# Antibody variants against a gamma-butyrobetaine hydroxylase-like domain protein

The target was the gamma-butyrobetaine hydroxylase-like N-terminal domain-containing protein from Mesangiospermae.

Target sequence (residues named without a prefix): MNQLQTALRRSIHTSPQQTTPRLTKISLHPPKTVEVEFADGSAFNLSAEFLRVHSPAVDSKIRSVGGEKVIYGRRHVGIMSAEPIGNYGLRVAFDDLHKTGIYTWDYFYHLGSNKFTLMRNYIRTLKKHGLSRDPQRRK

Starting Fv (heavy chain H: and light chain L:, each numbered sequentially): VH: QVQLVQSGAEVKKPGASVKVSCKAFGYIFSDGMIHWVRQAPGQGLEWVGWIYPITGYANYAQKFQGRVTMTRDTSISTAYMELSRLRSDDTAVYYCARGPSEDPYLGIWGQGTMVTVSS VL: DIQMTQSPSSVSASVGDRVTIACRASESISKYLNWYQQRPGKAPQLLIYAASTLQSGVPSRFSGSGSGTDFTLTINSLQPEDFATYYCQQFHWKPPTFGGGTKLEIK

Computed backbone of the complex, before any changes:
Amino acid sequence: MNQLQTALRRSIHTSPQQTTPRLTKISLHPPKTVEVEFADGSAFNLSAEFLRVHSPAVDSKIRSVGGEKVIYGRRHVGIMSAEPIGNYGLRVAFDDLHKTGIYTWDYFYHLGSNKFTLMRNYIRTLKKHGLSRDPQRRK
Amino acid sequence: QVQLVQSGAEVKKPGASVKVSCKAFGYIFSDGMIHWVRQAPGQGLEWVGWIYPITGYANYAQKFQGRVTMTRDTSISTAYMELSRLRSDDTAVYYCARGPSEDPYLGIWGQGTMVTVSS
Amino acid sequence: DIQMTQSPSSVSASVGDRVTIACRASESISKYLNWYQQRPGKAPQLLIYAASTLQSGVPSRFSGSGSGTDFTLTINSLQPEDFATYYCQQFHWKPPTFGGGTKLEIK
């Protein structure tokens, strides 16, 4: 928490890429959400599941189904921790033990700006392959 | 063995475009970012941008915004950089380099592609 | 953008010498400083990341130190294959930026 807040203050001070507004606030609400705000007034509330299924890092257990890379069974995934990487992004660790890549401030903006489209397409892809957001049940 | 193999040298006229390819071997192509870095003759290294191969999301240095496009084709483990409206000061060796998804360094480099822009 | 200043721009040394190369950042980059070696006509190769961590396969005669704004690369007991250009690179701030290079030449 303290390291994250210190890194975020410094990151907010420096200019982001000019095609994406500068990050002005990031709040981590473990285990379920990350809240981000940008200089253009945009604010996004991003769920742990949404971040997990759009992770920029490979998940070798769920690489592809029918030629598509589909992560499933993650409705209840939680954020275990977040580590700042330089002043441009976070590495987020999830309680399914996935070590994710770097979510840059630009990538958070992309995810937030396209949240509904990305989530809709994800759900459609799950249905296409007979998969579910819900974890596999015992028996 | 892990390696990145780039397309061959190109000679272009001012105003043209160039598309450089970077094919990955020996690792999971979608794992980590692909960066593009250039080096003008006798000069230092200059970052052009990166792409996340798993998502296709790309980010460019401000200097190249509007002239560069980074893409990939995951079916053939290949990243591309296209630079348009070429100028003589775009003459450089263009490298692709792999940065792991979890750490900010460039551990594997392609052999480089010389792009010469001359009238 | 963060300016990275390397000194010296070139250095002459003999096999067996100890050489130190400096890199200074225009603002604090914490420990997010990488060192690359580039032999003539070849792509750069990573030597050190996070200021002091040796990349796998890099000889132990290479070492790095520093944090904040001032960093050094040290090569103990130079070998013939060490004559190359060395670049520092920060990746604490976007965009990543490189130093101007230090050319290490045989005396």
């Amino acid at each position: 928490m303290n390291q994250l807040q210190t890194a975020l203050r410094r990151s907010i001070h420096t200019s982001p890429q000019q095609t994406t507004p500068r990050l002005t606030k990031i709040s981590l609400h473990p285990p379920k959400t990350v809240e981000v705000e940008f200089a253009d007034g945009s604010a996004f509330n991003l769920s742990a599941e949404f971040l997990r299924v759009h992770s920029p890092a490979v998940d070798s257990k769920i690489r592809s189904v029918g030629g598509e890379k589909v992560i499933y069974g993650r409705r209840h995934v939680g954020i275990m921790s977040a580590e700042p990487i330089g002043n441009y992004g976070l590495r987020v660790a999830f309680d399914d033990l996935h070590k994710t890549g770097i979510y840059t401030w630009d990538y958070f903006y992309h995810l937030g700006s396209n949240k509904f489209t990305l989530m809709r397409n994800y759900i459609r892809t799950l249905k296409k392959h007979g998969l579910s957001r819900d974890p596999q049940r015992r028996k | 063995q892990v390696q990145l193999v780039q397309s061959g040298a190109e000679v272009k006229k001012p105003g043209a475009s160039v598309k450089v390819s970077c094919k990955a071997f020996g690792y999971i192509f979608s794992d980590g970012m692909i960066h593009w870095v250039r080096q003008a003759p006798g000069q230092g290294l200059e970052w052009v941008g990166w792409i996340y191969p798993i998502t296709g999301y790309a980010n460019y240095a401000q200097k190249f915004q509007g002239r560069v496009t980074m893409t990939r084709d995951t079916s053939i483990s290949t990243a591309y950089m296209e630079l348009s409206r070429l100028r003589s000061d775009d003459t450089a060796v263009y490298y692709c380099a792999r940065g792991p998804s979890e750490d900010p360094y460039l551990g594997i480099w392609g052999q480089g592609t010389m792009v010469t822009v001359s009238s | 953008d963060i300016q990275m200043t390397q000194s010296p721009s070139s250095v002459s040394a003999s096999v067996g010498d100890r050489v130190t190369i400096a890199c200074r950042a225009s603002e604090s980059i914490s420990k997010y400083l990488n060192w690359y070696q580039q032999r003539p006509g070849k792509a750069p190769q990573l030597l050190i990341y996070a200021a002091s961590t040796l990349q796998s396969g890099v000889p132990s005669r290479f070492s790095g130190s520093g944090s904040g704004t001032d960093f050094t690369l040290t090569i103990n007991s130079l070998q013939p294959e060490d004559f190359a250009t060395y670049y520092c690179q920060q990746f604490h701030w976007k965009p990543p930026t490189f130093g101007g290079g230090t050319k290490l030449e045989i005396k």

All structures and binding outcomes here were predicted by computation, and none came from an experiment.

## The light-chain loops and the target's P84–Y88 stretch

Variant 1 carried L:W93S in CDR-L3, which was predicted to be beneficial for binding. The tryptophan had rested against N87, whereas the serine only grazed it. The pose shifted: H:I54 met Y107, H:T55 met H110 and H:Y57 met T20, while other contacts, including H:W50 with T104, were lost. Removing the bulky ring may have let the Fv settle more favorably. This became the working design.

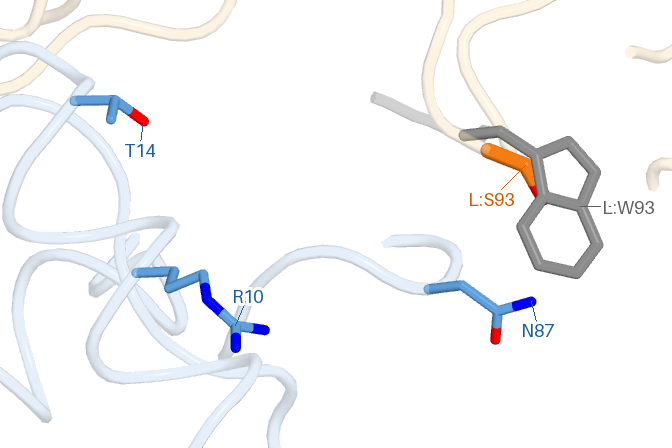
L:W93S near target R10, T14 and N87, with the old side chain in gray, the new one in orange and target residues in blue. These views use one predicted model apiece and draw its polar contacts as dashes; the discussion ignores those that don't recur across predictions.

Variant 2 combined L:Y32N in CDR-L1 with L:F91Q in CDR-L3, and was expected to weaken binding greatly. L:Y32 had covered I85 and G86 and hydrogen-bonded to the backbone of P84 and G86, while L:F91 had leaned on Y88. No reliable pose emerged. Small amides probably could not replace this aromatic packing, although neither substitution could be blamed individually. Both were dropped.

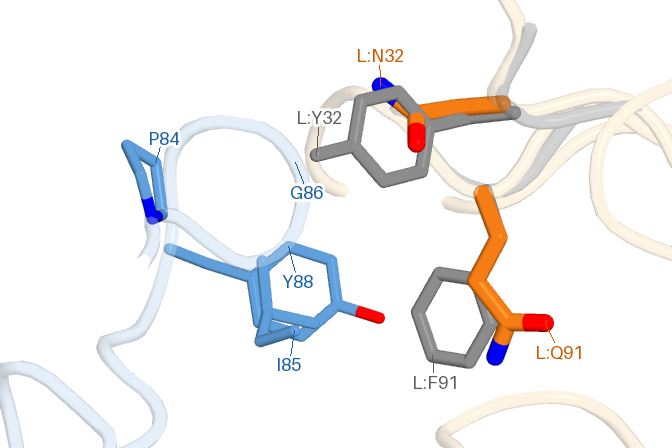
L:Y32N and L:F91Q with target P84, I85, G86 and Y88.

## CDR-H1, CDR-H2 and the light-chain edge

In variant 3, H:I28V, H:Y57M and L:S93A together helped predicted binding. In CDR-H1, the valine kept the isoleucine's contact with V58 and added S60 and K69. In CDR-H2, the flexible methionine lay along D106, Y107 and H110 of a target helix, where the tyrosine had touched T20, D106 and H110. The alanine brushed N87 and Y88. As the pose shifted, H:D31 and H:G32 gained hydrogen bonds to the backbone of V58 and P56, respectively. The credit could not be divided, and all three entered the working design.

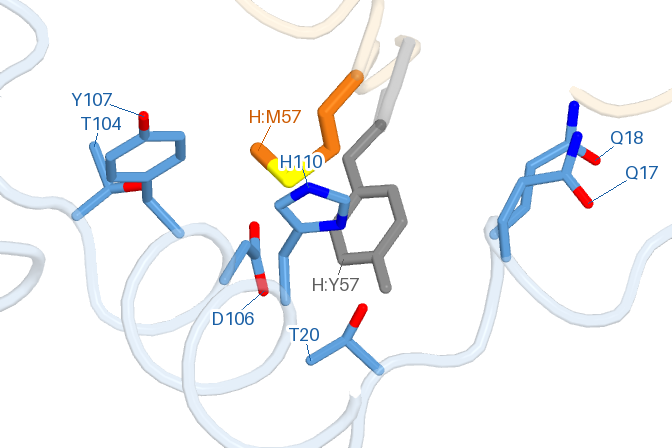
H:Y57M with target T20, D106, Y107 and H110.

With H:S30V and H:Y52V in variant 4, the modelled association seemed to deteriorate sharply. H:S30 had only skimmed P56 and V58, but H:Y52 in CDR-H2 had nestled among P56, T104 and Y107 and hydrogen-bonded to the backbone of I102 and T104. The variant could not be placed with confidence and was discarded. Valine lacks tyrosine's reach and hydroxyl, making H:Y52V the likelier cause, though it was not isolated.

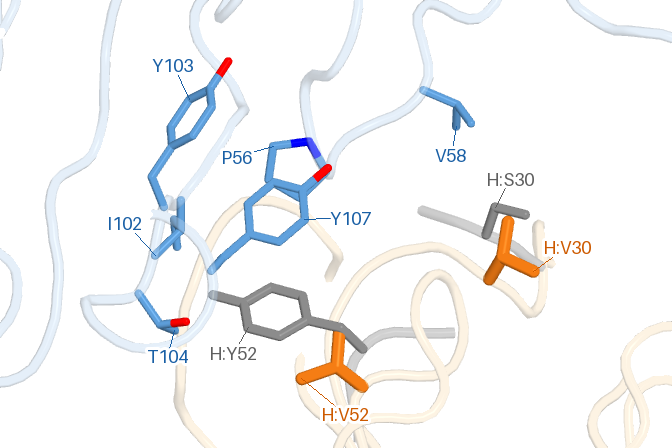
H:Y52V and H:S30V with target P56, V58, I102, T104 and Y107.

Variant 5, L:Y32R, was classified by prediction as strongly affinity-reducing. The tyrosine had lain over I85 and G86 and bonded to the G86 backbone, and with arginine no dependable complex formed. Although arginine can donate hydrogen bonds, its flexible, charged chain presumably suited this uncharged patch poorly. The tyrosine stayed.

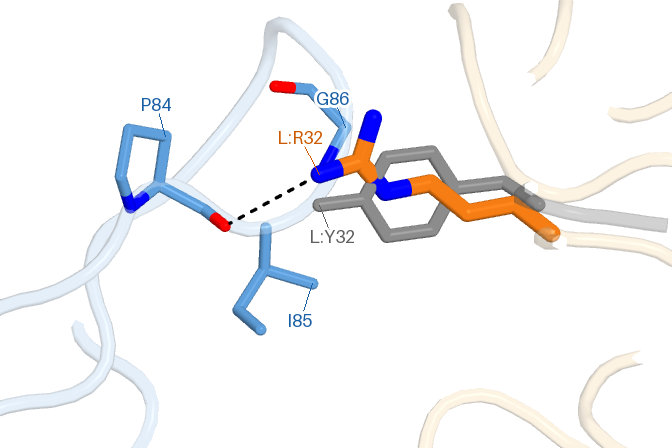
L:Y32R with target P84, I85 and G86.

Variant 6 examined H:M57R, H:E102K and L:Y32S, and computed binding was greatly diminished. Beforehand, H:M57 had rested on the helix, the backbone of H:E102 in CDR-H3 had hydrogen-bonded to R91, and L:Y32 had covered I85 and G86. No trustworthy pose remained. Positive charge near R91, arginine against the helix or loss of the light-chain ring could each have contributed. None was kept.

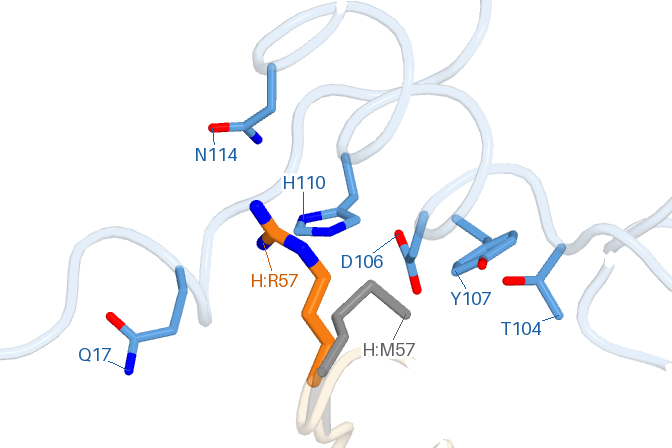
H:M57R, laid onto the earlier design's pose, with target D106, Y107 and H110.

## Heavy-chain loops facing R91, V58 and the D106–H110 helix

Variant 7, H:E102L, was predicted to be very harmful to binding. The leucine touched T100, but the backbone hydrogen bond to R91 disappeared, as did the bonds from H:G32 to P56 and from H:Y52 to I102. An acidic side chain may have helped seat the loop near the basic R91 and K99. The glutamate was retained.

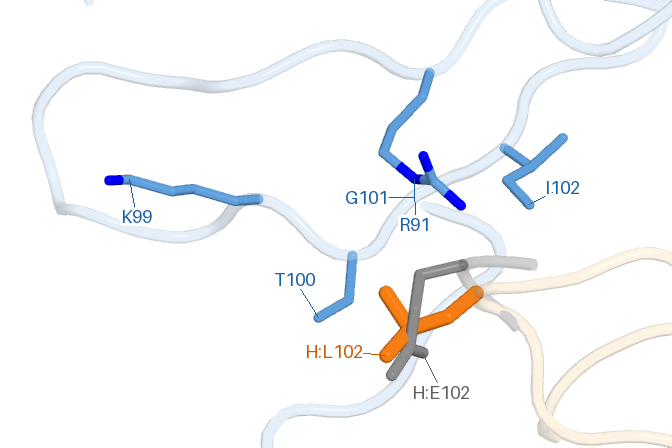
H:E102L with target R91, K99, T100 and I102.

Variant 8, H:S30T in CDR-H1, was expected to improve binding. Threonine, like serine, made only glancing contact with P56 and V58, so the contacts did not explain the gain. Its branched side chain possibly steadied the loop. H:T30 joined the working design.

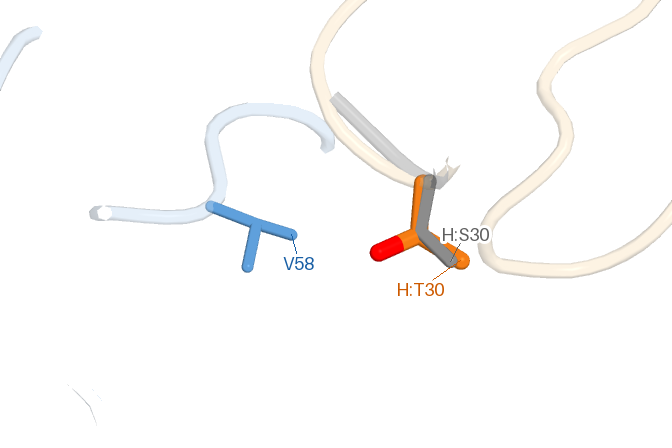
H:S30T with target V58.

In variant 9, H:M57Y hindered predicted binding. The tyrosine hydrogen-bonded to T20 and still met D106 and H110, but gave up the methionine's contact with Y107. Elsewhere, H:V28 left S60, H:Y52 lost its packing against T104, and L:Y32 lost its bond to G86. In this background the rigid ring may have fitted the helix at a cost to the other loops, and it was not adopted.

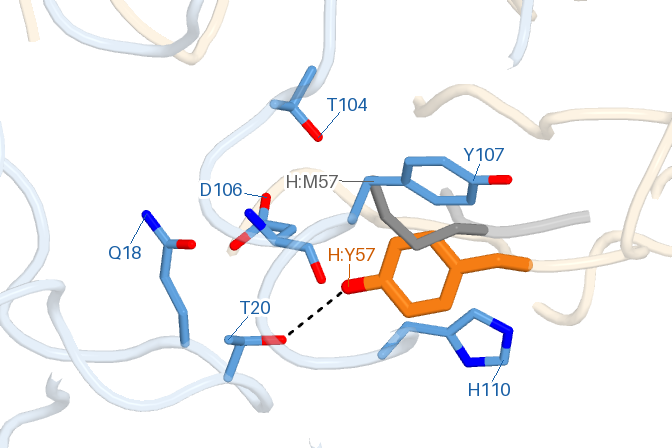
H:M57Y with target T20, D106, Y107 and H110.

## Around I85, N87 and Y88

With L:A93S in variant 10, the modelled association seemed to deteriorate. Where alanine had lightly touched N87 and Y88, serine hydrogen-bonded to N87, and H:Y52 gained a bond to T104. The contacts therefore did not account for the result, though the hydroxyl may have paid more in lost hydration than its bond returned. Alanine stayed.

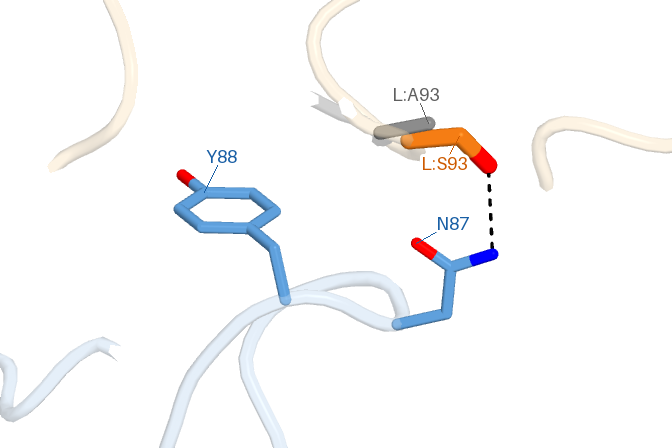
L:A93S with target N87 and Y88.

Variant 11, L:Y32F, was classified as affinity-reducing in the predictions. Phenylalanine preserved the packing against I85 and G86 but had no hydroxyl for the G86 backbone. Packing of H:V28 against S60 and of H:Y52 against T104 also lapsed. The penalty was milder than with arginine, suggesting that the ring did much of the work and the hydroxyl added to it. The working design was unchanged.

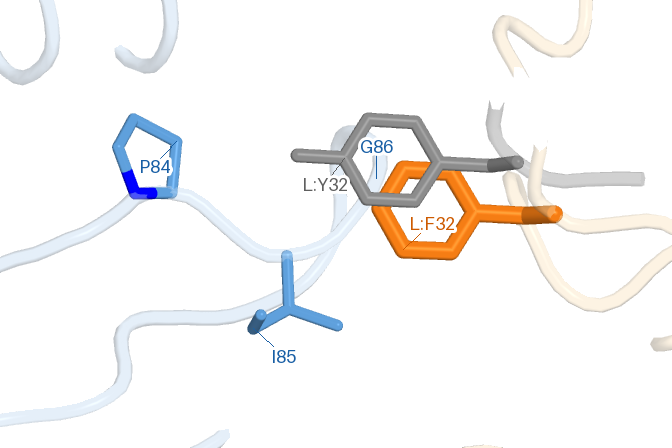
L:Y32F with target P84, I85 and G86.

Variant 12 examined H:M57Y together with H:G99E, and computed binding was enhanced. In CDR-H3, the glycine had made no steady contact, whereas the glutamate lay against Y88 and hydrogen-bonded to it. This time H:Y57 bonded to D106 and covered D106, Y107 and H110. H:I54 and H:T55 reached target H54, while H:P104 left I85 and L:Y32 lost its bond to G86. Because H:M57Y alone had been unfavorable in the same background, H:G99E appeared to make the difference, either directly or by changing how the tyrosine sat. Both entered the working design.

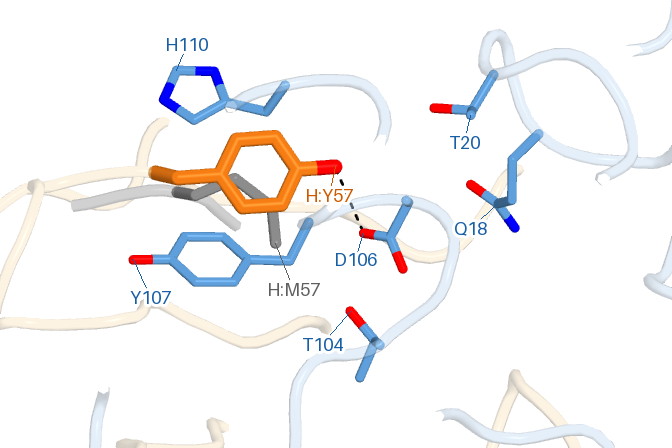
H:M57Y with target T104, D106, Y107 and H110.

## Around P56 and the I102 strand

Variant 13, H:G32A in CDR-H1, was predicted to be very harmful to binding. The glycine had formed a backbone-to-backbone hydrogen bond with P56, which the alanine scarcely reached. H:E99 parted from Y88 and H:T55 lost its bond to Y107, although contacts with I85 and G86 returned. The loop probably needed glycine's small size or backbone freedom, and glycine was kept.

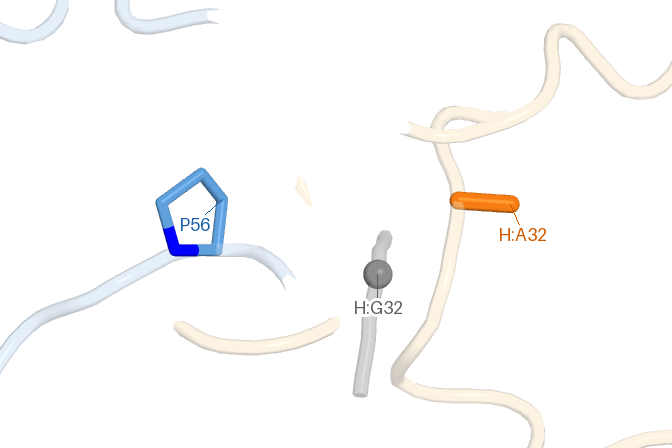
H:G32A with target P56.

Variant 14 paired H:S101D in CDR-H3 with L:H92D in CDR-L3, and was expected to weaken binding severely. The serine had touched A57 and bonded to the backbone of T100 and I102. The histidine had rested on G86 and N87, its backbone pairing with that of N87 and Y88. No convincing pose was found, perhaps because carboxylates are costly to bury beside backbone carbonyls. Their separate effects were unknown, and both were dropped.

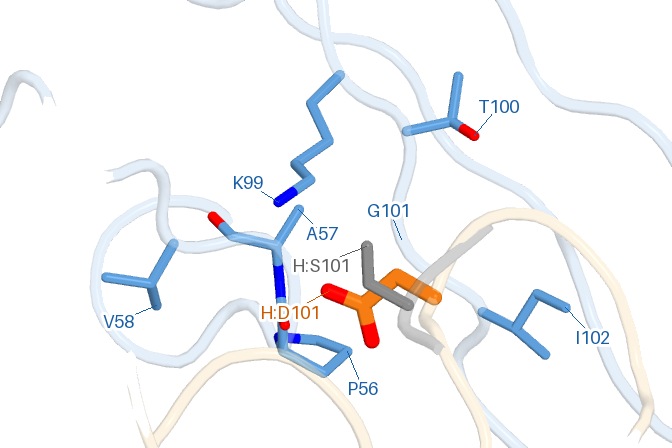
H:S101D, laid onto the earlier design's pose, with target A57, T100 and I102.

In variant 15, H:Y52F and H:E102L greatly hindered predicted binding. Phenylalanine touched T104 and Y107 but lost the tyrosine's contact with P56 and its hydrogen bonds to I102 and T104. Leucine kept T100 and, this time, the backbone bond to R91, but left K99, which also lost its salt bridge to H:D31. Since H:E102L had already been very unfavorable alone, the cost of removing the hydroxyl remained uncertain. Neither was carried forward.

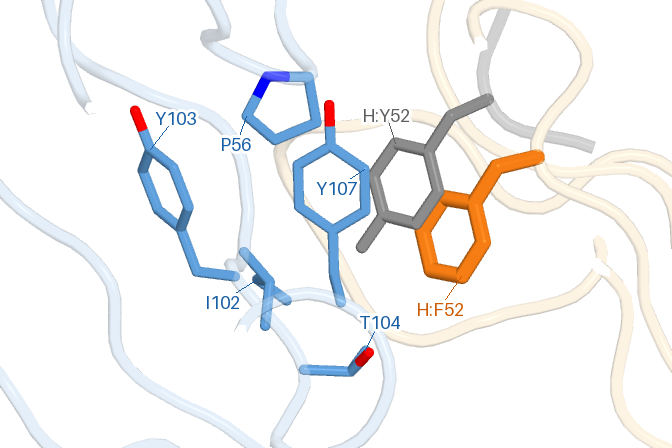
H:Y52F with target P56, I102, T104 and Y107.

With H:T30V, H:I54Y and L:P95T in variant 16, the modelled association seemed to deteriorate steeply. H:T30 had skimmed P56 and V58, H:I54 had fitted against target H54 and S55, and L:P95 had made no lasting contact. The variant had no reliable placement. Crowding by the tyrosine, loss of the threonine hydroxyl and reshaping of CDR-L3 were all plausible causes. The working design stood.

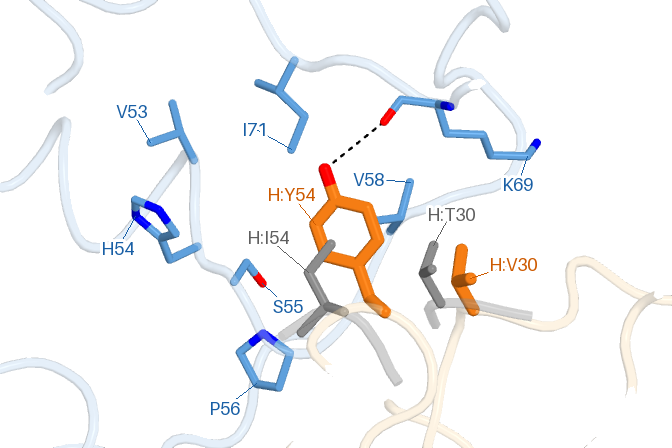
H:I54Y and H:T30V with target H54, S55, P56 and V58.

## The whole interface

Variant 12 ranked best overall, with a confidently modelled interface and far better predicted binding than the start. It differed from the start by H:I28V, H:S30T, H:G99E and L:W93A, with H:Y57 back in place.

Final sequence: VH: QVQLVQSGAEVKKPGASVKVSCKAFGYVFTDGMIHWVRQAPGQGLEWVGWIYPITGYANYAQKFQGRVTMTRDTSISTAYMELSRLRSDDTAVYYCAREPSEDPYLGIWGQGTMVTVSS VL: DIQMTQSPSSVSASVGDRVTIACRASESISKYLNWYQQRPGKAPQLLIYAASTLQSGVPSRFSGSGSGTDFTLTINSLQPEDFATYYCQQFHAKPPTFGGGTKLEIK

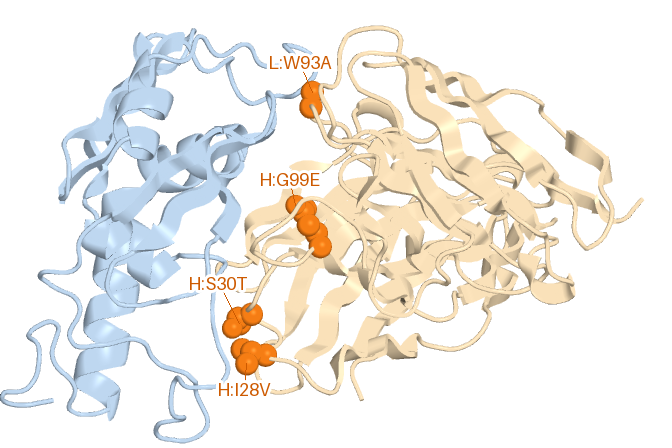
The final complex, with the target in pale blue, the binder in pale orange and side chains that differ from the start as orange spheres.

The predictions favored a binder that combined aromatic packing with hydrogen bonds to the target's backbone. Tyrosine was preferred at L:Y32, over I85 and G86. H:Y52 between P56 and the I102 strand, H:S101 beside that strand, L:F91 on Y88 and L:H92 on N87 also appeared to carry the interface, though they were changed only in combinations. Acidic residues suited CDR-H3, with H:E99 on Y88, H:E102 near K99 and H:D103 salt-bridged to R91. Against the helix, H:Y57 was favored in company with H:E99, and methionine otherwise.

Compact residues were preferred elsewhere: glycine at H:G32, threonine at H:T30 and alanine at L:A93. The predictions disfavored enlarging H:G32, making H:E102 hydrophobic or removing the ring or hydroxyl of L:Y32, and, less certainly, putting aspartate at H:S101 or L:H92 or bulk at H:I54. An added hydrogen bond did not by itself ensure better predicted binding.